# Reading a nanobody interface on McrA, substitution by substitution

The target is McrA, a 5-methylcytosine-specific restriction endonuclease from Pseudomonadota, or possibly one domain of it. The site combines an N-terminal helix, a central stretch rich in glycine and valine, and a later helix bearing charged side chains.

Target sequence: MPKIQRLRTDAFHAQKGRCCYCSLPMWNASPDELKPFGLPARTANPLRCTAEHLVAQQDGGKDVVGNIAAACWLCNTRRHKRKSPPSPETYRAFVQKRLAKGKWHPPEVAKLRRK

Starting nanobody (VHH), 121 residues: QVQLQESGGGLVQPGSSLRLSCAASGFTFSEYNMAWVRQAPGKGPEWVSSINYSGSYTWYATSVKGRFSISRDNPSKTLYLQMNSLRPEDSAVYYCARVRGFIFFPIPDYRGQGTQVTVSS

Predicted structure:
């Protein structure tokens, strides 16, 4: 298993399967993992677990335990589309604020916020 | 295996300074985020400060910001906490902790046995 995939999986388990930014549950091996939360597999793609570089690779961030968190695909992708990605703390606060307003994930996904 | 040994605690008067050290062994120190956590008698653990794997980012609880400074020396595998302007409410056992992946709400996977800090007039 590549080092980055092992680091992602270890972070996933350490985080109890929840995204470091939106705090929603993620799936690691199969979208079927989210069916017990009431989310059909075909709508679960935004919650796929990804390796999140807390310090971006372009800024010198390394593939080490201290720099790899588990983030859902949507949170990871949106953070790194920004020209100057915000710090992880600032980004988490931003995501939580948007999620509480229903302006982050699609509504069916966002309702997992309660559990 | 993983060992964390805190030192530098003691009994001091309010307004004093102390520097805590934590010697780490049994893991690649420079690859892990680290934290200080404290626990006063009859209370739950309280996060104090965190530092990322390279030492380039630091975070502090509101109660200690401006008074405490976390640092690390990766070649010597040592974590530090400089505590200035100590107050009686800072009295606690201070623990060095290794942290995984969740730097804003650190979840320690290992901690040391702690060092006692007592601030009393």

Numbering runs sequentially along each chain, without an antibody scheme. All structures and effects here are computed predictions, and none has been confirmed by experiment.

In the starting model, the binder's CDR1 lies along target Val64, Val65 and Gly66. CDR2 reaches target Val55, Glu89 and the stretch from Lys62 to Asn67, while CDR3 spans target residues including Ala14, Cys20, Leu54 and Arg92. Each mutant is compared with the parent sequence, meaning the best design up to that point.

## Phe104→Leu

With Phe104→Leu included, the binder is predicted to track the parent sequence closely. The CDR3 phenylalanine rests against target Pro88, Glu89 and Arg92, whereas leucine reaches only Glu89. Binder Phe102 picks up target Pro88, which may offset the loss. Phe104 stays.

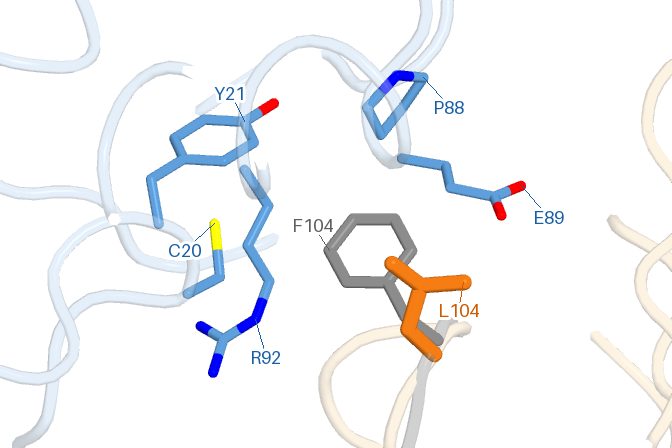
Phe104→Leu near target Pro88, Glu89 and Arg92, with the old side chain gray, the new one orange and target residues blue. Dashes in these pictures mark polar contacts in a single prediction; only those that persist from model to model count as bonds in the text.

## Trp59→Asn

Compared with the parent sequence, the binder carrying Trp59→Asn shows a gain in predicted affinity. The CDR2 tryptophan lies against target Glu89 and hydrogen-bonds to it, while asparagine only grazes it, so the local contacts do not explain the gain. Elsewhere, binder Arg100 now reaches target Val65. Asn59 is carried forward.

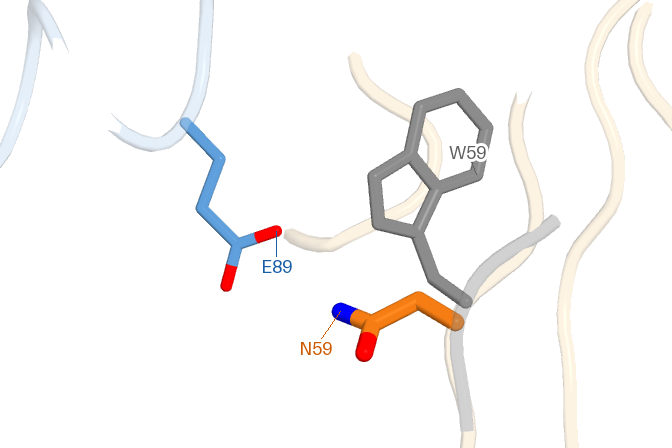
Trp59→Asn beside target Glu89.

## Asn33→His

Once Asn33→His is made, the binder is expected to grip far more loosely than the parent sequence does. This CDR1 asparagine sits against target Gly66 and hydrogen-bonds to its backbone. The mutant cannot be placed reliably, perhaps because a ring is too bulky for such a close approach. Asn33 stays.

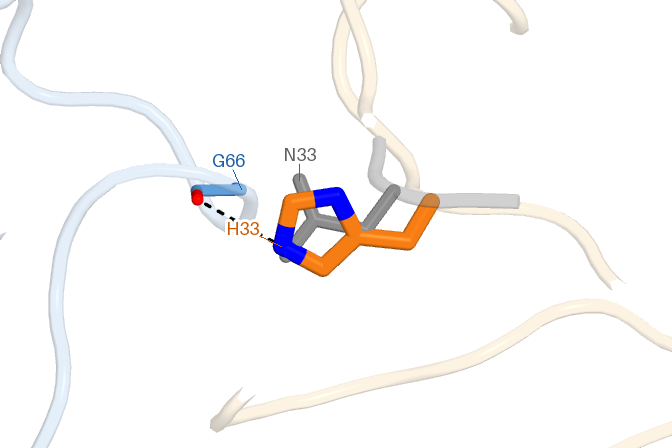
Asn33→His beside target Gly66.

## Phe102→Tyr

The Phe102→Tyr substitution leaves predicted affinity about unchanged. In the parent sequence, this CDR3 ring touches target Cys20, Tyr21, Leu54, Pro88 and Arg92. Tyrosine keeps only Cys20 and Leu54, suggesting that the other contacts add little. It is not adopted.

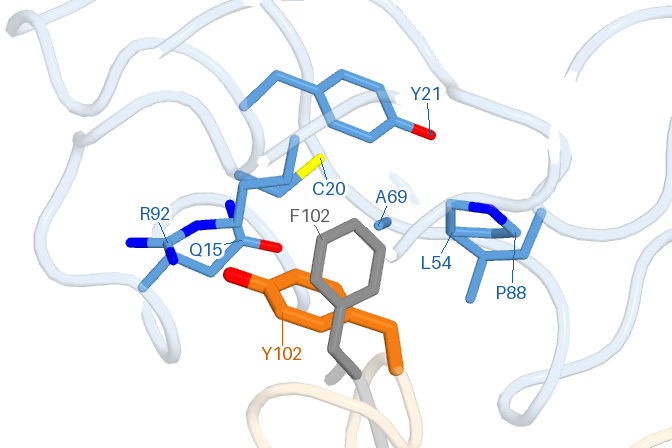
Phe102→Tyr among target Cys20, Tyr21, Leu54, Pro88 and Arg92.

## Tyr53→Phe

As long as Tyr53→Phe is included, the binder is predicted to underperform the parent sequence. The CDR2 ring still covers target Val64, Gly66 and Asn67, but without its hydroxyl it cannot hydrogen-bond to the backbone of target Lys62. That bond probably accounts for the difference, and Tyr53 stays.

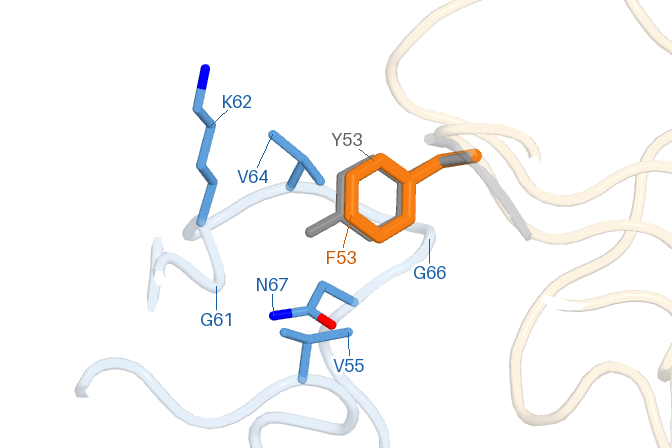
Tyr53→Phe beside target Lys62, Val64, Gly66 and Asn67.

## Phe102→Leu

Relative to the parent sequence, the binder carrying Phe102→Leu shows a large gain in computed affinity. Leucine keeps only target Leu54 from the ring's broad footprint, while binder Arg100 gains target Ala11 and Ala14. A smaller aliphatic side chain may let CDR3 settle against the N-terminal helix. Leu102 joins Asn59 in the parent sequence.

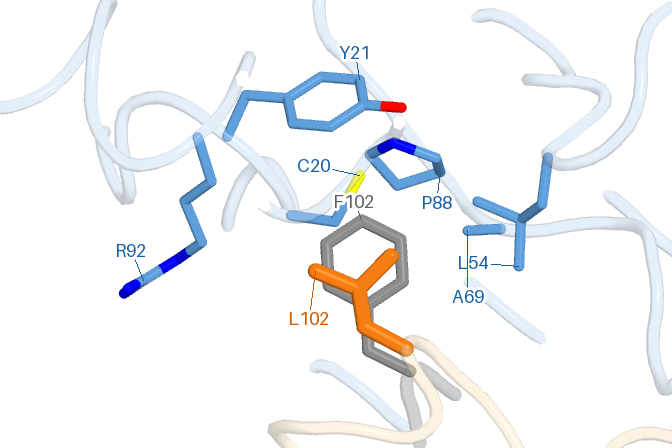
Phe102→Leu among target Cys20, Tyr21, Leu54, Pro88 and Arg92.

## Arg100→Val

Once Arg100→Val is made, the modelled grip is far looser than that of the parent sequence. The long CDR3 arginine lies across target Asp10, Ala11, Ala14 and Val65, linking the N-terminal helix to the central stretch. Valine touches only Ala14 and appears too short to span them. Arg100 stays.

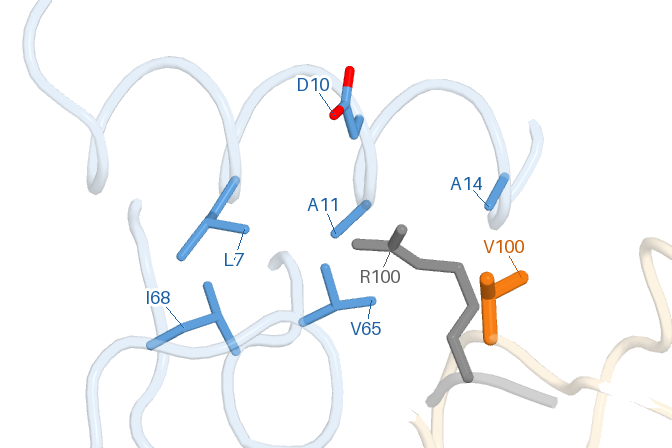
Arg100→Val near target Asp10, Ala11, Ala14 and Val65.

## Tyr53→Asp

The Tyr53→Asp substitution severely compromises predicted affinity and is dropped. Tyrosine covers target Lys62, Val64, Gly66 and Asn67, but the mutant yields no dependable structure to compare. A short carboxylate would plausibly lose both the ring's packing and its backbone hydrogen bond, while being costly to bury.

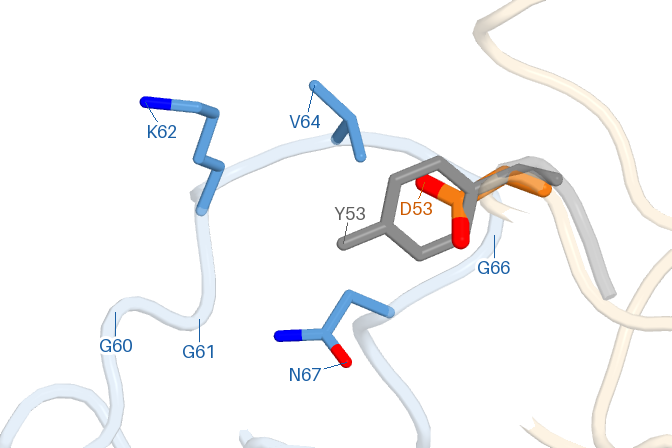
Tyr53→Asp beside target Lys62, Val64, Gly66 and Asn67.

## Tyr32→Val

With Tyr32→Val included, the binder is expected to fall short of the parent sequence. Either CDR1 side chain touches target Val65, but in the mutant binder Tyr53 loses its packing against target Lys62, and binder Arg100 leaves target Ala14. The ring may help position these other binder residues, and it is retained.

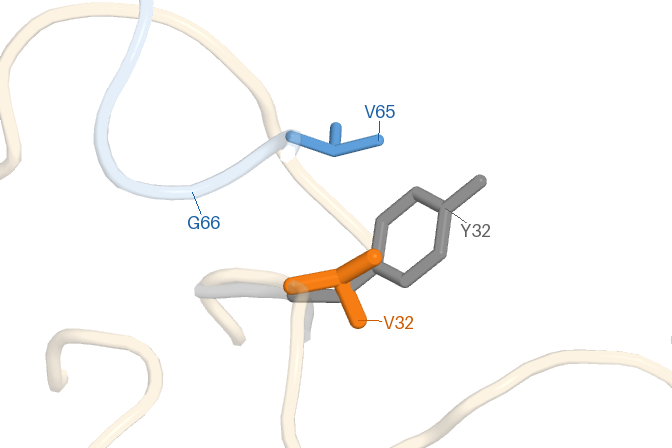
Tyr32→Val beside target Val65 and Gly66.

## Ile107→Val

Compared with the parent sequence, the binder carrying Ile107→Val shows a large loss of predicted affinity. The CDR3 isoleucine leans on target Gln15, whereas valine finds no lasting contact, and binder Arg100 loses target Ala11 and Ala14. Removing one carbon seems to unsettle the loop along this helix. Ile107 stays.

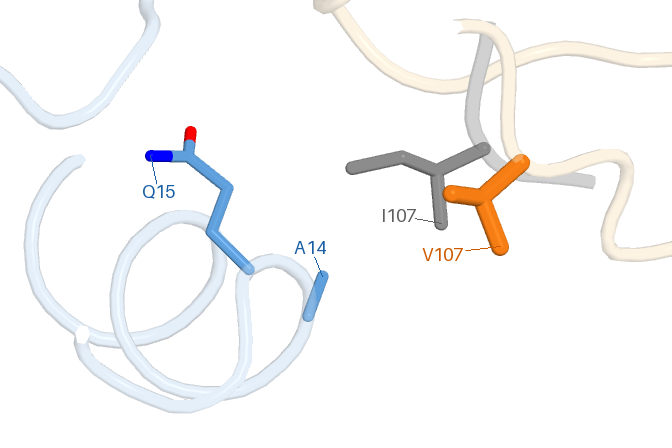
Ile107→Val beside target Ala14 and Gln15.

## Tyr53→His

Once Tyr53→His is made, the binder is predicted to hold the target more loosely than the parent sequence does. Histidine preserves ring contact with target Val64, Gly66 and Asn67 but loses both packing and hydrogen bonding at Lys62, again suggesting that a ring alone is insufficient. Binder Arg100 also leaves target Ala14. The mutant is set aside.

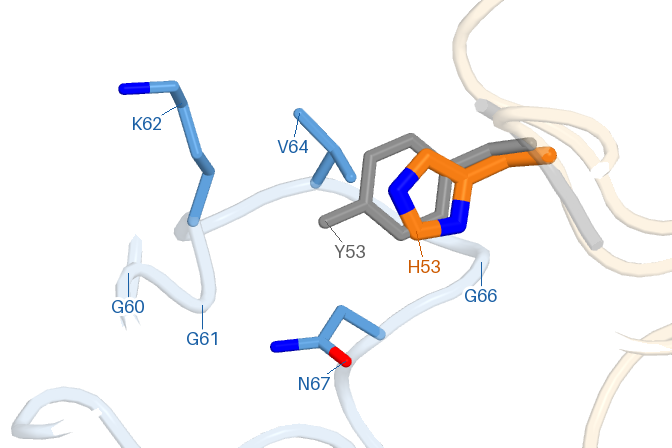
Tyr53→His beside target Lys62, Val64, Gly66 and Asn67.

## Ile107→Glu

The Ile107→Glu substitution lowers computed affinity and is not kept. Like valine, glutamate fails to maintain the contact with target Gln15. Binder Arg100 loses target Ala14 but this time keeps Ala11, which may be why the penalty is milder than with valine.

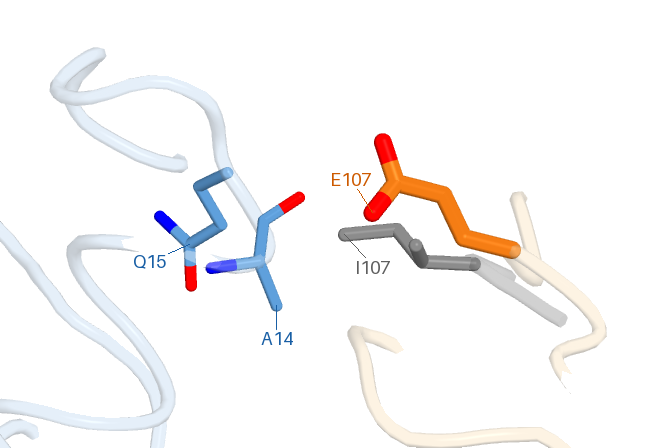
Ile107→Glu beside target Ala14 and Gln15.

## Tyr53→Arg + Phe105→Ile

With Tyr53→Arg + Phe105→Ile included, the binder is predicted to fall far behind the parent sequence. Arginine abandons target Lys62, touches Val55 and hydrogen-bonds to Asn67 and the Gly66 backbone. In CDR3, isoleucine keeps the phenylalanine's contact with target Arg92.

The pose shifts: binder Tyr32 gains target Gly66, and binder Tyr57 gains target Glu89 and Thr90. However, binder Glu31 and Asn33 lose their hydrogen bonds to target Gly66, and Glu31 leaves target Val64. Disrupting CDR1 probably outweighs the new contacts, though neither substitution can be blamed alone. Both are dropped.

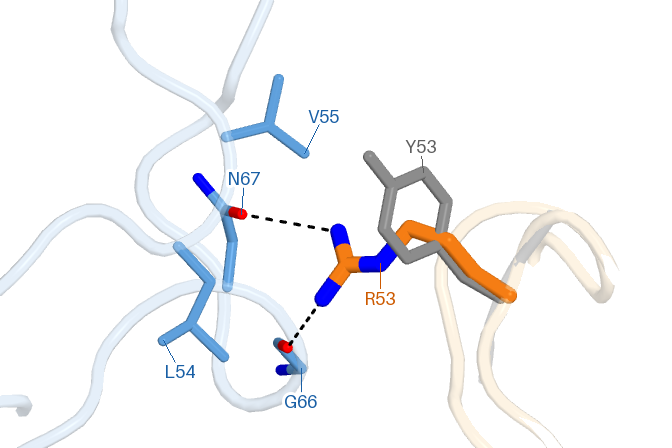
Tyr53→Arg near target Leu54, Val55, Gly66 and Asn67, with the old binder laid onto the new pose.

## Tyr32→Val + Phe105→Asp

Against the parent sequence, the binder carrying Tyr32→Val + Phe105→Asp shows essentially no change in predicted affinity. Valine still touches target Val65, while aspartate keeps the contact with target Arg92 and adds a salt bridge to it. Since Tyr32→Val alone is unfavorable, Asp105 appears to compensate, plausibly through that charge pair. The parent sequence stands.

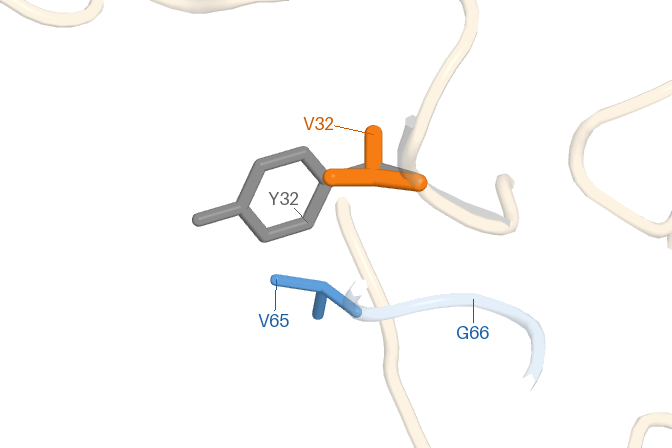
Tyr32→Val in the double mutant, beside target Val65 and Gly66.

## Tyr53→Asn

Once Tyr53→Asn is made, the binder is expected to grip far more weakly than the parent sequence does. Asparagine touches only target Gly66, and binder Arg100 loses target Ala11. Losing both the ring and the bond to target Lys62 may explain why it fares worse than phenylalanine or histidine. Tyr53 stays.

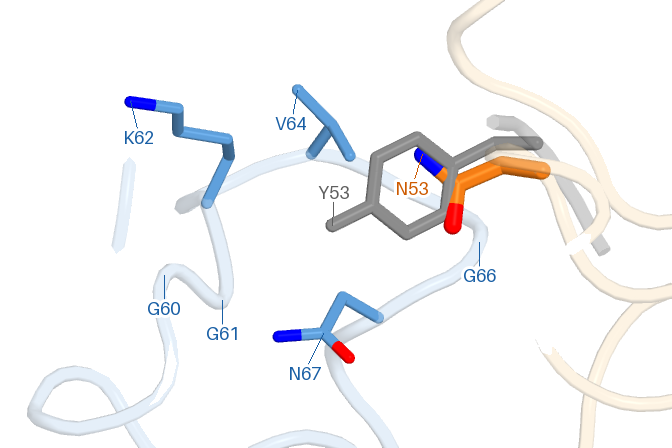
Tyr53→Asn beside target Lys62, Val64, Gly66 and Asn67.

## Leu102→Pro

The Leu102→Pro substitution compromises modelled affinity. Proline keeps target Leu54 and adds Cys20 and Ala69, but binder Arg100 loses target Asp10 and Ala11, and binder Phe105 leaves target Arg92. Its constrained backbone may improve local packing at the expense of the rest of CDR3. Leu102 stays.

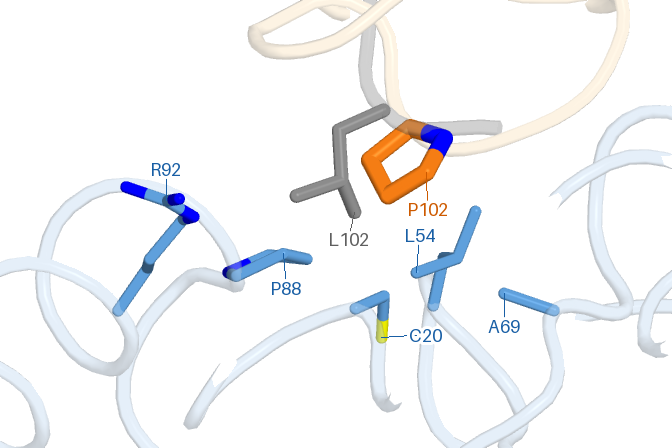
Leu102→Pro near target Cys20, Leu54 and Ala69.

## Asn59→Trp + Phe105→Leu

With Asn59→Trp + Phe105→Leu included, the binder is predicted to outbind the parent sequence. Neither residue at binder position 59 holds a steady contact here, and leucine touches target Arg92 as phenylalanine does. The new contacts lie elsewhere: binder Arg100 hydrogen-bonds to the backbones of target Leu7 and Ile68, and binder Ile107 gains target Ala14. CDR3 seems better seated, but neither substitution is tested alone in this background. Both are carried forward.

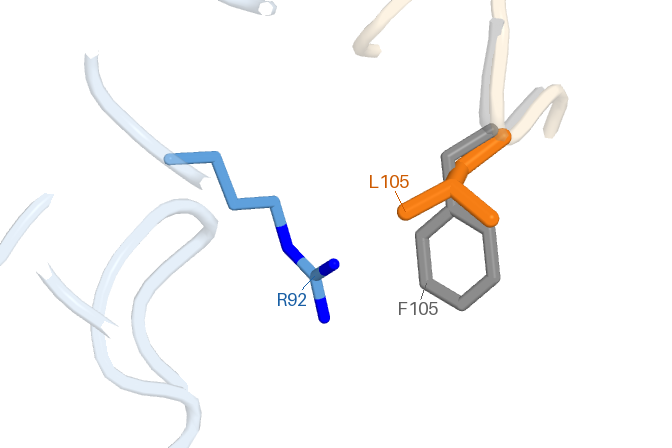
Phe105→Leu beside target Arg92.

## Phe102→Leu + Phe105→Leu in the whole complex

That last mutant ranks best overall, with a confidently modelled interface and predicted binding far better than the start. With Trp59 restored, it differs from the start only by Phe102→Leu + Phe105→Leu.

Final sequence: QVQLQESGGGLVQPGSSLRLSCAASGFTFSEYNMAWVRQAPGKGPEWVSSINYSGSYTWYATSVKGRFSISRDNPSKTLYLQMNSLRPEDSAVYYCARVRGLIFLPIPDYRGQGTQVTVSS

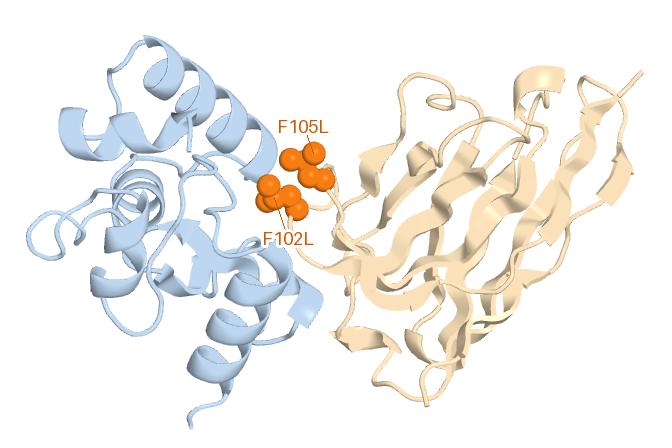
The final complex, with the target pale blue, the binder pale orange and binder Leu102 and Leu105 as orange spheres.

Along the target's central stretch, the predictions favor hydrogen bonds to exposed backbone, from a compact binder Asn33 to target Gly66 and from binder Tyr53 to target Lys62. Position 53 appears to need both ring and hydroxyl, and binder Tyr32 is preferred to valine beside target Val65.

In CDR3, they favor the long Arg100 across the target's N-terminal helix, Ile107 against target Ala14 and Gln15, and leucine at 102 near target Cys20 and Leu54. The binder positions facing target Arg92 look more permissive: 104 accepts leucine, and 105 accepts leucine or aspartate, though only paired substitutions support this.

The predictions argue against histidine at binder position 33, shortening Arg100, replacing Tyr53 or Ile107, and aromatic rings or proline at 102. Extra local contacts seem to count for little when they displace Arg100 or break CDR1's hydrogen bonds to the target backbone.